The binder covered a patch of the ascorbate-specific PTS system EIIA component made up of a helical face and the loops beside it. Much of this surface was nonpolar, with polar side chains along its margins.

Target sequence: MTDFQAFLPDTSFALDVPAADWRDAIRKAGDRLVASGFTTDAYTDQMIETVEKMGPYIVIAPGLALAHSRPSEAVLGTGLSWVRLSTPVEFGNKANDPVSLVIGLAGRDEQEHLQVMSAIAGALTDAKKTQQLAKAGTPDEVRAILQS

Starting design, a minibinder of 94 residues: SLKDESILQKLGFMRHLLQYILEFLKRLSKKGKVSKEDVEKFNRLRQKFLKTVEKWIEAVKKGDEKAKAKKLKKAKKIFKKMLKLFDELMEALQ

Modelled complex:
């Protein structure tokens, strides 16, 4: 049973913040992971490097990026960040751009990484939940939608 | 169309995640933590998911909107079932 209170604390949220470009958007998501104690800044660099090498595959739905990298020494705990951008940014994914929501994900080990990924992927492929999440104004509202 | 391309990318993300979970379950099975029967069940569902995605692609090529909607709904249903099975297997470990 996924505990979104533990995996997505208030410190993980940045709602309605600007980003200059997609790298800055991922850095904002990484900063929220650091603020919650889940990662060091090195993990943010790893996430950006992956997008540079593999392209914007992390943009998985209209307006939505799921920023992540493999477990590494830069991951201190398993958790999420949730960054909603005030001005959407282009990641280079013509079908899904522009992106207004960046969710960061870090897993301490392979099992925890997959469990958190599975939980968030289940919610994000549910059209009703994605519509509700787009309108959520507080961390409590986001967590309630994810738990439902 | 851009809508169809967006859907195809979402299906690709689902495929990638399911493959990753399968490989993880195979490694657990080699360690005796998950039965071979459960890995086979997960893989059979994954194969069904892939066949459904192929039929969705065929429907897109034909412009068959009814088949597109039907196959997408079925693919999402299989995906959710597979994630539930994974959750159940992980709970059984602890």
């Amino acid at each position: 049973m996924t505990d979104f209170q533990a995996f997505l604390p208030d410190t993980s949220f940045a709602l309605d913040v600007p980003a200059a470009d997609w790298r800055d958007a991922i850095r904002k998501a990484g900063d929220r992971l650091v603020a919650s104690g889940f990662t060091t800044d090195a993990y943010t660099d790893q996430m950006i490097e992956t997008v540079e090498k593999m392209g914007p595959y992390i943009v998985i739905a209209p307006g939505l990026a799921l920023a992540h990298s493999r477990p590494s020494e830069a991951v201190l705990g398993t958790g999420l960040s949730w960054v909603r951008l005030s001005t959407p940014v282009e990641f280079g994914n013509k079908a899904n751009d522009p992106v207004s929501l960046v969710i960061g994900l870090a897993g301490r080990d392979e099992q925890e990484h997959l469990q958190v990924m599975s939980a968030i992927a289940g919610a994000l492929t549910d059209a009703k939940k994605t519509q509700q999440l787009a309108k959520a104004g507080t961390p409590d509202e986001v967590r309630a939608i994810l738990q439902s | 169309s851009l809508k169809d391309e967006s859907i195809l990318q979402k299906l690709g993300f689902m495929r990638h995640l399911l493959q990753y979970i399968l490989e993880f379950l195979k490694r657990l099975s080699k360690k005796g933590k998950v039965s071979k029967e459960d890995v086979e069940k997960f893989n059979r569902l994954r194969q069904k998911f892939l066949k459904t995605v192929e039929k969705w692609i065929e429907a897109v090529k034909k412009g068959d909107e009814k088949a597109k909607a039907k196959k997408l709904k079925k693919a999402k249903k299989i995906f959710k079932k597979m994630l539930k099975l994974f959750d159940e297997l992980m709970e059984a470990l602890q």

All structures and effects described here came from computation, and none was measured by experiment.

In the starting model, binder helix 1 ran from the target's N93–N96 loop, across its hydrophobic I60, L66 and M117, to its acidic E110. Binder helix 3 lay alongside, against the target stretch from Q111 to D126. Each trial made one or two substitutions in the running best, which was initially the starting design.

## Trial 1: F24L/L83R

Predicted affinity after F24L/L83R stood far below that of the running best. On helix 1, F24 had rested against target E110, Q111 and L114, and leucine exchanged the Q111 contact for H113. On helix 3, L83 had covered target S118, whereas arginine found no steady partner. The binder shifted and lost hydrogen bonds to target N93 and N96. A long, charged side chain may have suited position 83 poorly, but neither substitution was tested alone.

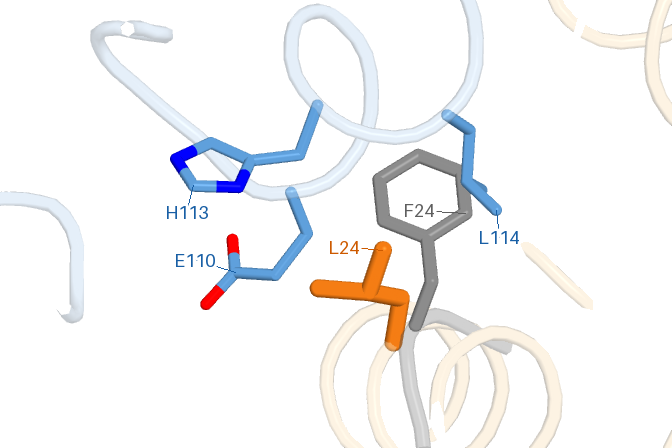
F24L near target E110, H113 and L114, with the old binder laid onto the new pose, the old side chain gray, the new one orange and target residues blue. The close-ups each come from a single predicted structure, whose polar contacts are dashed; the discussion ignores those that don't recur across predictions.

## Trial 2: R27K

The predicted consequence of R27K was preserved binding. Arginine at this helix 1 position formed a salt bridge with target E110, and lysine, also positively charged, did the same. With no clear advantage for lysine, the starting design was kept.

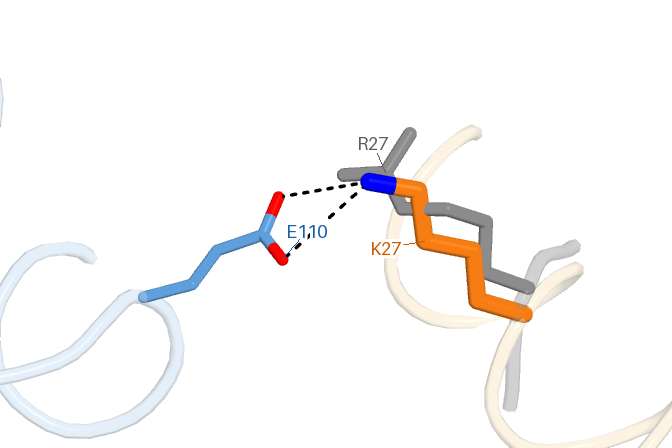
R27K beside target E110.

## Trial 3: M14L

The computed binding outcome for M14L, compared with the running best, was a large loss. M14 on helix 1 had leaned on target T125, but the leucine variant could not be placed reliably on the target. Branched leucine may fit less easily than flexible methionine, though there were no dependable contacts to confirm this.

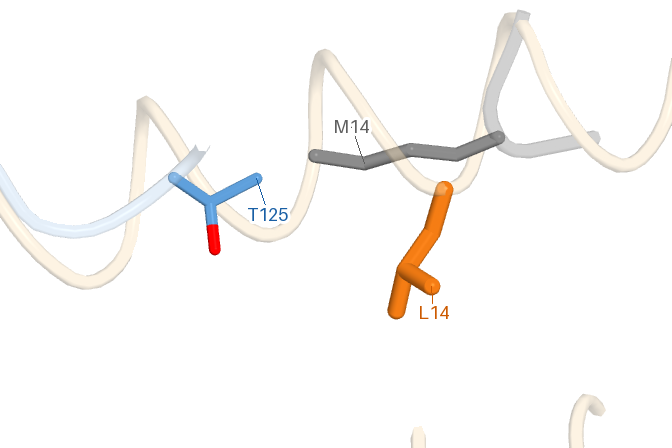
M14L with target T125.

## Trial 4: Y20E/F24H

Modelled affinity after Y20E/F24H stood above that of the running best. On helix 1, Y20 had lain against target E110 and L114, while glutamate only grazed L114. One turn along, H24 kept the phenylalanine's contacts with target Q111 and L114 and added a hydrogen bond to Q111. Elsewhere, binder S6 lost contact with target A95.

Histidine offers a flat ring that can also form hydrogen bonds, which plausibly suited this partly polar edge, although the gain could not be assigned to either substitution. Both were carried forward.

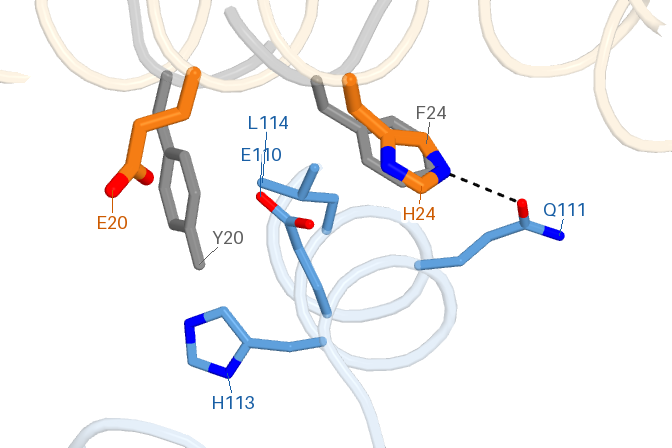
Y20E and F24H with target E110, Q111, H113 and L114.

## Trial 5: K10L/F86P

The expected consequence of K10L/F86P was greatly weakened binding. K10 on helix 1 had only brushed target I60 and A61, and leucine settled against target T125. On helix 3, F86 had spanned target L114, Q115 and S118, but proline scarcely reached L114. Binder H24 also lost its hydrogen bond to target Q111. Proline removes the aromatic surface and tends to disrupt helices, making it the likelier cause within this pair.

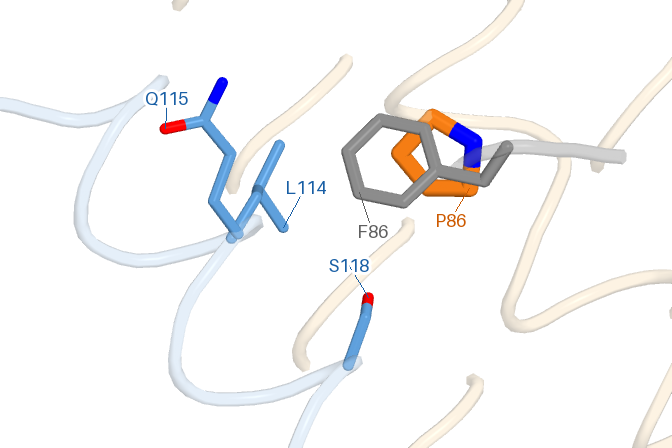
F86P facing target L114, Q115 and S118.

## Trial 6: F86V

Against the running best, the predicted binding outcome for F86V was a large loss. Valine made only glancing contact with target L114 and S118, where phenylalanine had packed against both and Q115. The binder moved, and its S6 and Q9 lost hydrogen bonds to target N96 and N93, respectively. Taken with the proline variant, this suggested that position 86 needed enough bulk to reach the target helix.

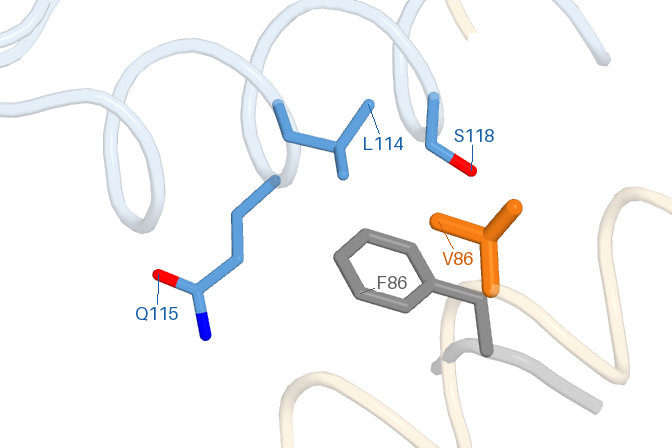
F86V facing target L114, Q115 and S118.

## Trial 7: R27Y

Computed affinity after R27Y stood about level with that of the running best. Tyrosine gave up the salt bridge to target E110 without finding another lasting contact, and binder E20 now sat near the like charge of E110. The bridge apparently contributed little, as is common where water competes for charged groups. R27 stayed.

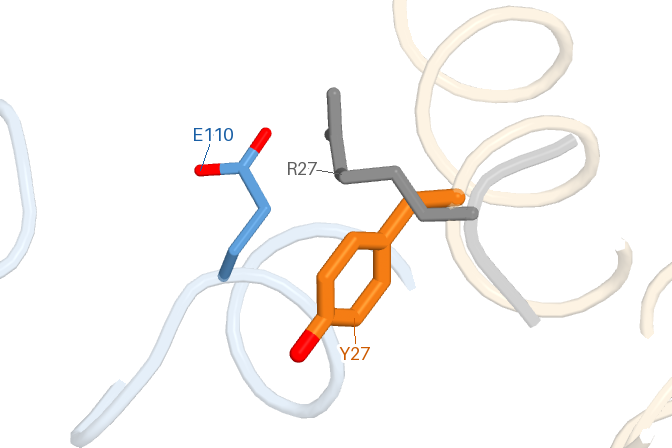
R27Y beside target E110.

## Trial 8: K10F

The predicted consequence of K10F was strengthened binding. Where lysine had skimmed target I60 and A61, phenylalanine nestled against target I60, L124 and T125. Its ring probably covered nonpolar surface that the charged side chain had left unused.

Contacts also changed elsewhere. Binder L2 met target A95, binder I21 met target L114, and binder H24 gained a hydrogen bond to target E110. In exchange, binder M14, K80 and F86 lost their respective contacts with target T125, D126 and S118. K10F joined Y20E/F24H in the running best.

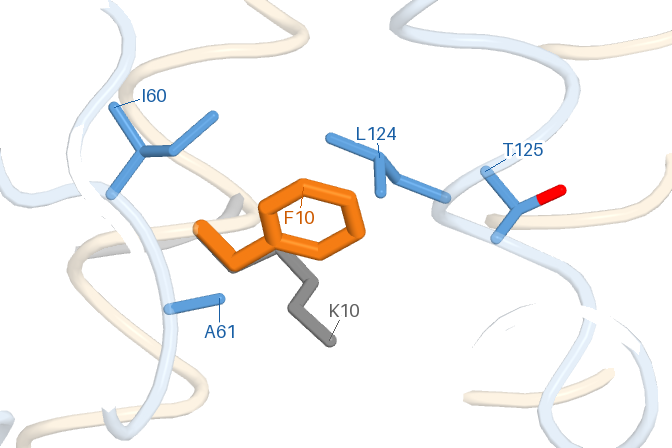
K10F among target I60, A61, L124 and T125.

## Trial 9: L28I

The modelled binding outcome for L28I, relative to the running best, was a wash. L28 on helix 1 had hardly reached target Q111, and isoleucine made no persistent contact. There was probably little to gain or lose by swapping similar side chains at the fringe, and leucine was retained.

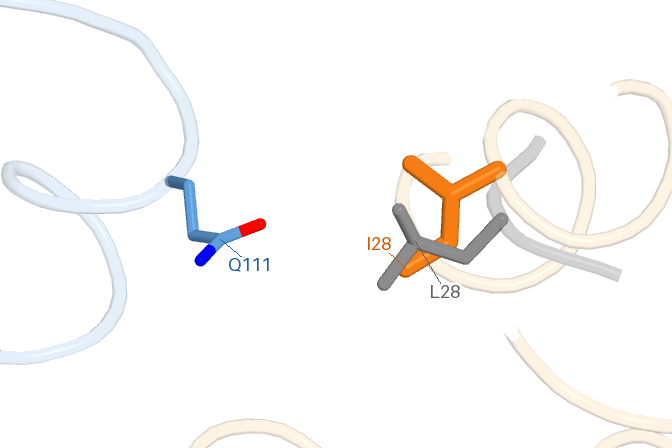
L28I near target Q111.

## Trial 10: F10A/M90W

Predicted affinity after F10A/M90W fell far below that of the running best. Alanine at position 10 still met target T125 but lost I60 and L124. On helix 3, M90 had contacted target Q111 and Q115, while tryptophan kept only Q111. The binder changed position and lost contacts with target A95 and N96. Removing the F10 ring was a plausible cause, though the bulky tryptophan may have contributed.

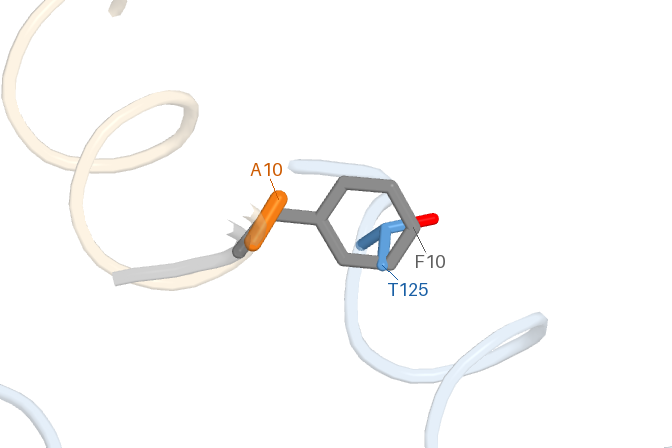
F10A near target T125, with the old binder laid onto the new pose.

## Trial 11: F13L/F86Y

The computed consequence of F13L/F86Y was much weaker binding. F13 on helix 1 had occupied the centre of the site, among target I60, L66, M117 and A121. Leucine instead met target I60, L64 and L124 in a displaced pose. At position 86, tyrosine kept target L114 but lost Q115. The smaller central side chain, the added hydroxyl or both could have disturbed the fit.

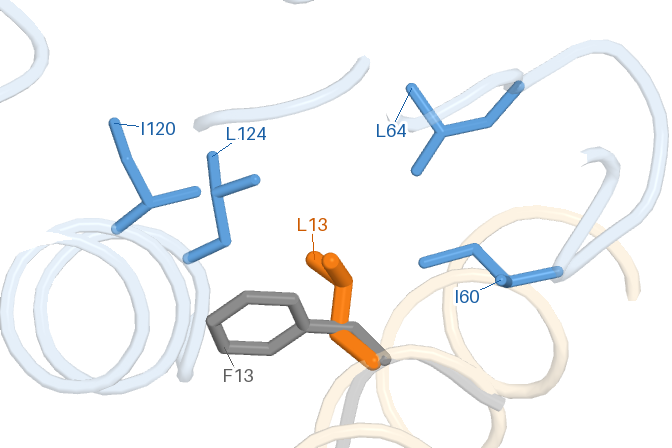
F13L with target I60, L64, I120 and L124, the old binder superimposed on the new pose.

## Trial 12: F13W

With the running best as the point of comparison, F13W was a wash for predicted binding. Tryptophan touched the same target residues as phenylalanine: I60, L66, M117 and A121. Binder L83 and F86 added contacts with target A121 and S118, respectively. The site seemed to accept a larger aromatic ring without rewarding it, and F13 was kept.

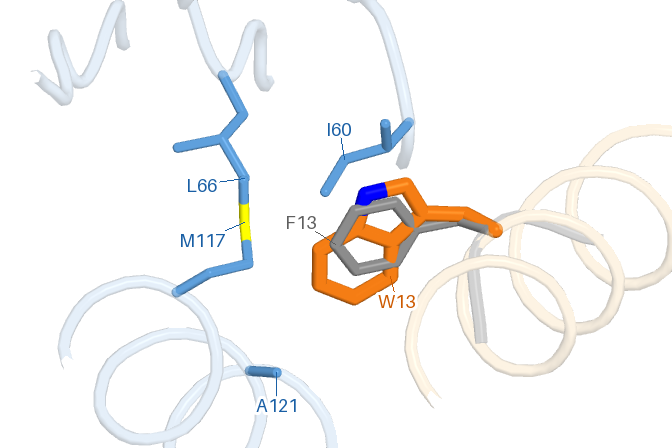
F13W among target I60, L66, M117 and A121.

## Trial 13: R27K

Expected affinity after R27K, now alongside K10F/Y20E/F24H, stood roughly level with that of the running best. This time lysine did not maintain the salt bridge to target E110, and binder H24 lost its hydrogen bond to the same residue. Neither interaction appeared essential, and the running best was unchanged.

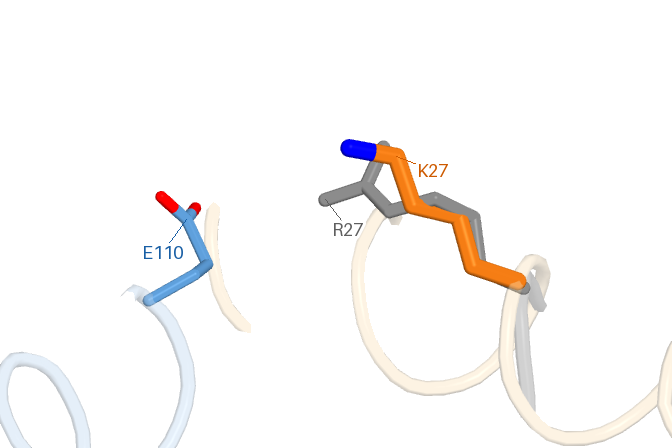
R27K with target E110.

## Trial 14: F10Y/F79Y

The modelled consequence of F10Y/F79Y was sharply weakened binding. Position 10 lost target I60 and L124, and position 79 on helix 3 lost target A121, leaving both tyrosines against T125 alone. Binder L2, I21 and H24 lost contacts too. Burying a hydroxyl without a hydrogen-bond partner is costly, which may have kept either ring from seating fully, but their effects were not separated.

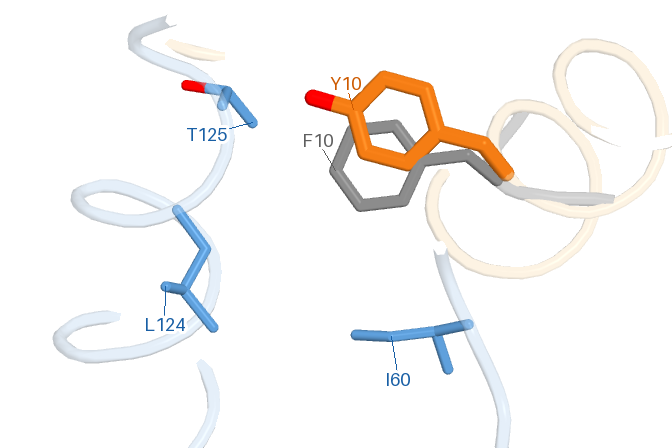
F10Y with target I60, L124 and T125.

## Trial 15: F79W/L83M

The predicted binding outcome for F79W/L83M, set against the running best, was a large loss. On helix 3, F79 had covered target A121 and T125, and L83 had covered target S118. The variant yielded no trustworthy bound arrangement, so contacts could not explain the result. Crowding by tryptophan was one possibility, and a poorer fit by methionine another.

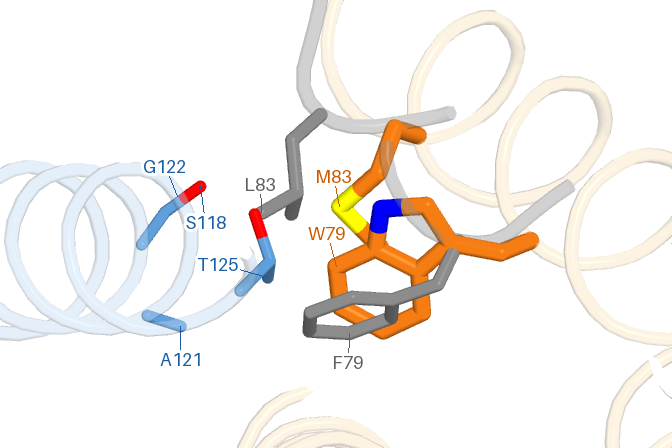
F79W and L83M with target S118, A121, G122 and T125.

## Trial 16: S6M

Computed affinity after S6M stood far below that of the running best. S6, early in helix 1, had formed a hydrogen bond with target N96, whereas methionine lay against target P62 and A95. Farther away, binder M14 regained target T125, and binder H24 lost its hydrogen bond to target E110. At this loop, added nonpolar contact apparently could not replace a small polar side chain.

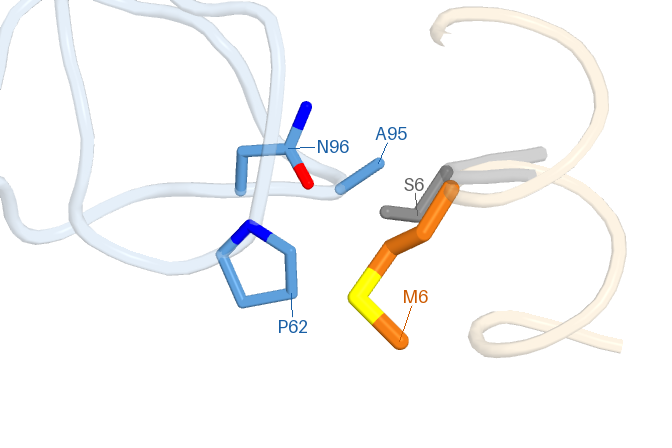
S6M near target P62, A95 and N96.

## Trial 17: Q9N/R27K

The expected consequence of Q9N/R27K was preserved binding. Q9 on helix 1 had formed hydrogen bonds with target N93 and N96, while the shorter asparagine only brushed that loop. K27 again lacked the salt bridge to target E110, and binder L2 and E5 came away from target A95. The contacts did not explain why these losses cost so little. Neither substitution was carried forward.

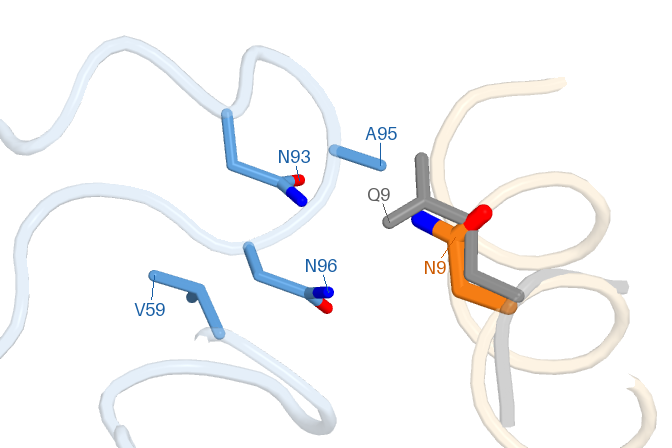
Q9N with target V59, N93, A95 and N96.

## The resulting design and its interface

The best design overall came from trial 8 and carried K10F/Y20E/F24H. Its predicted binding was far better than that of the starting design, and its interface was modelled with confidence.

Final sequence: SLKDESILQFLGFMRHLLQEILEHLKRLSKKGKVSKEDVEKFNRLRQKFLKTVEKWIEAVKKGDEKAKAKKLKKAKKIFKKMLKLFDELMEALQ

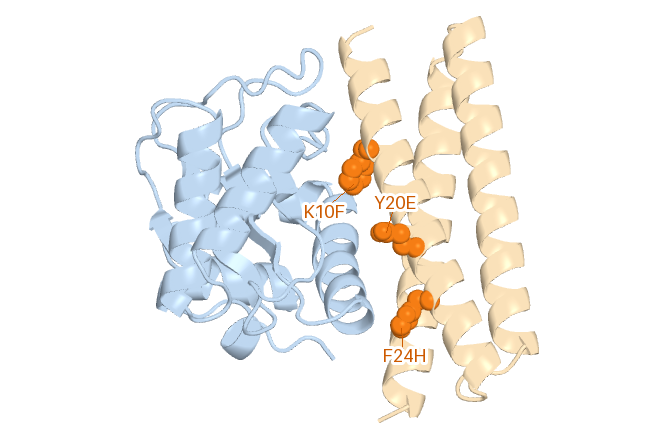
The whole final complex, with the target pale blue, the binder pale orange and the side chains from K10F/Y20E/F24H as orange spheres.

The predictions favored a binder with a nonpolar, aromatic centre. On helix 1, F10 covered target I60, L124 and T125, while phenylalanine or tryptophan at position 13 met target I60, L66, M117 and A121. Binder L17 and I21 continued this surface toward target L114. On helix 3, F79, L83, F86 and M90 followed the target helix. The case for a large side chain was clearest at position 86, since the other three were changed only in pairs.

At the margins, the predictions favored polar groups: a small hydrogen-bonding serine at binder position 6 for target N96, and binder H24, introduced together with E20, near target E110 and Q111. Binder positions 9, 27 and 28 tolerated the substitutions tried, even when a hydrogen bond or salt bridge disappeared.

The binder changes most clearly disfavored were methionine at 6, leucine at 14 and valine at 86. Paired substitutions also argued, less directly, against shrinking the side chains at 10 and 13, adding hydroxyls at 10, 79 or 86, and placing proline at 86, arginine or methionine at 83, or tryptophan at 79 or 90.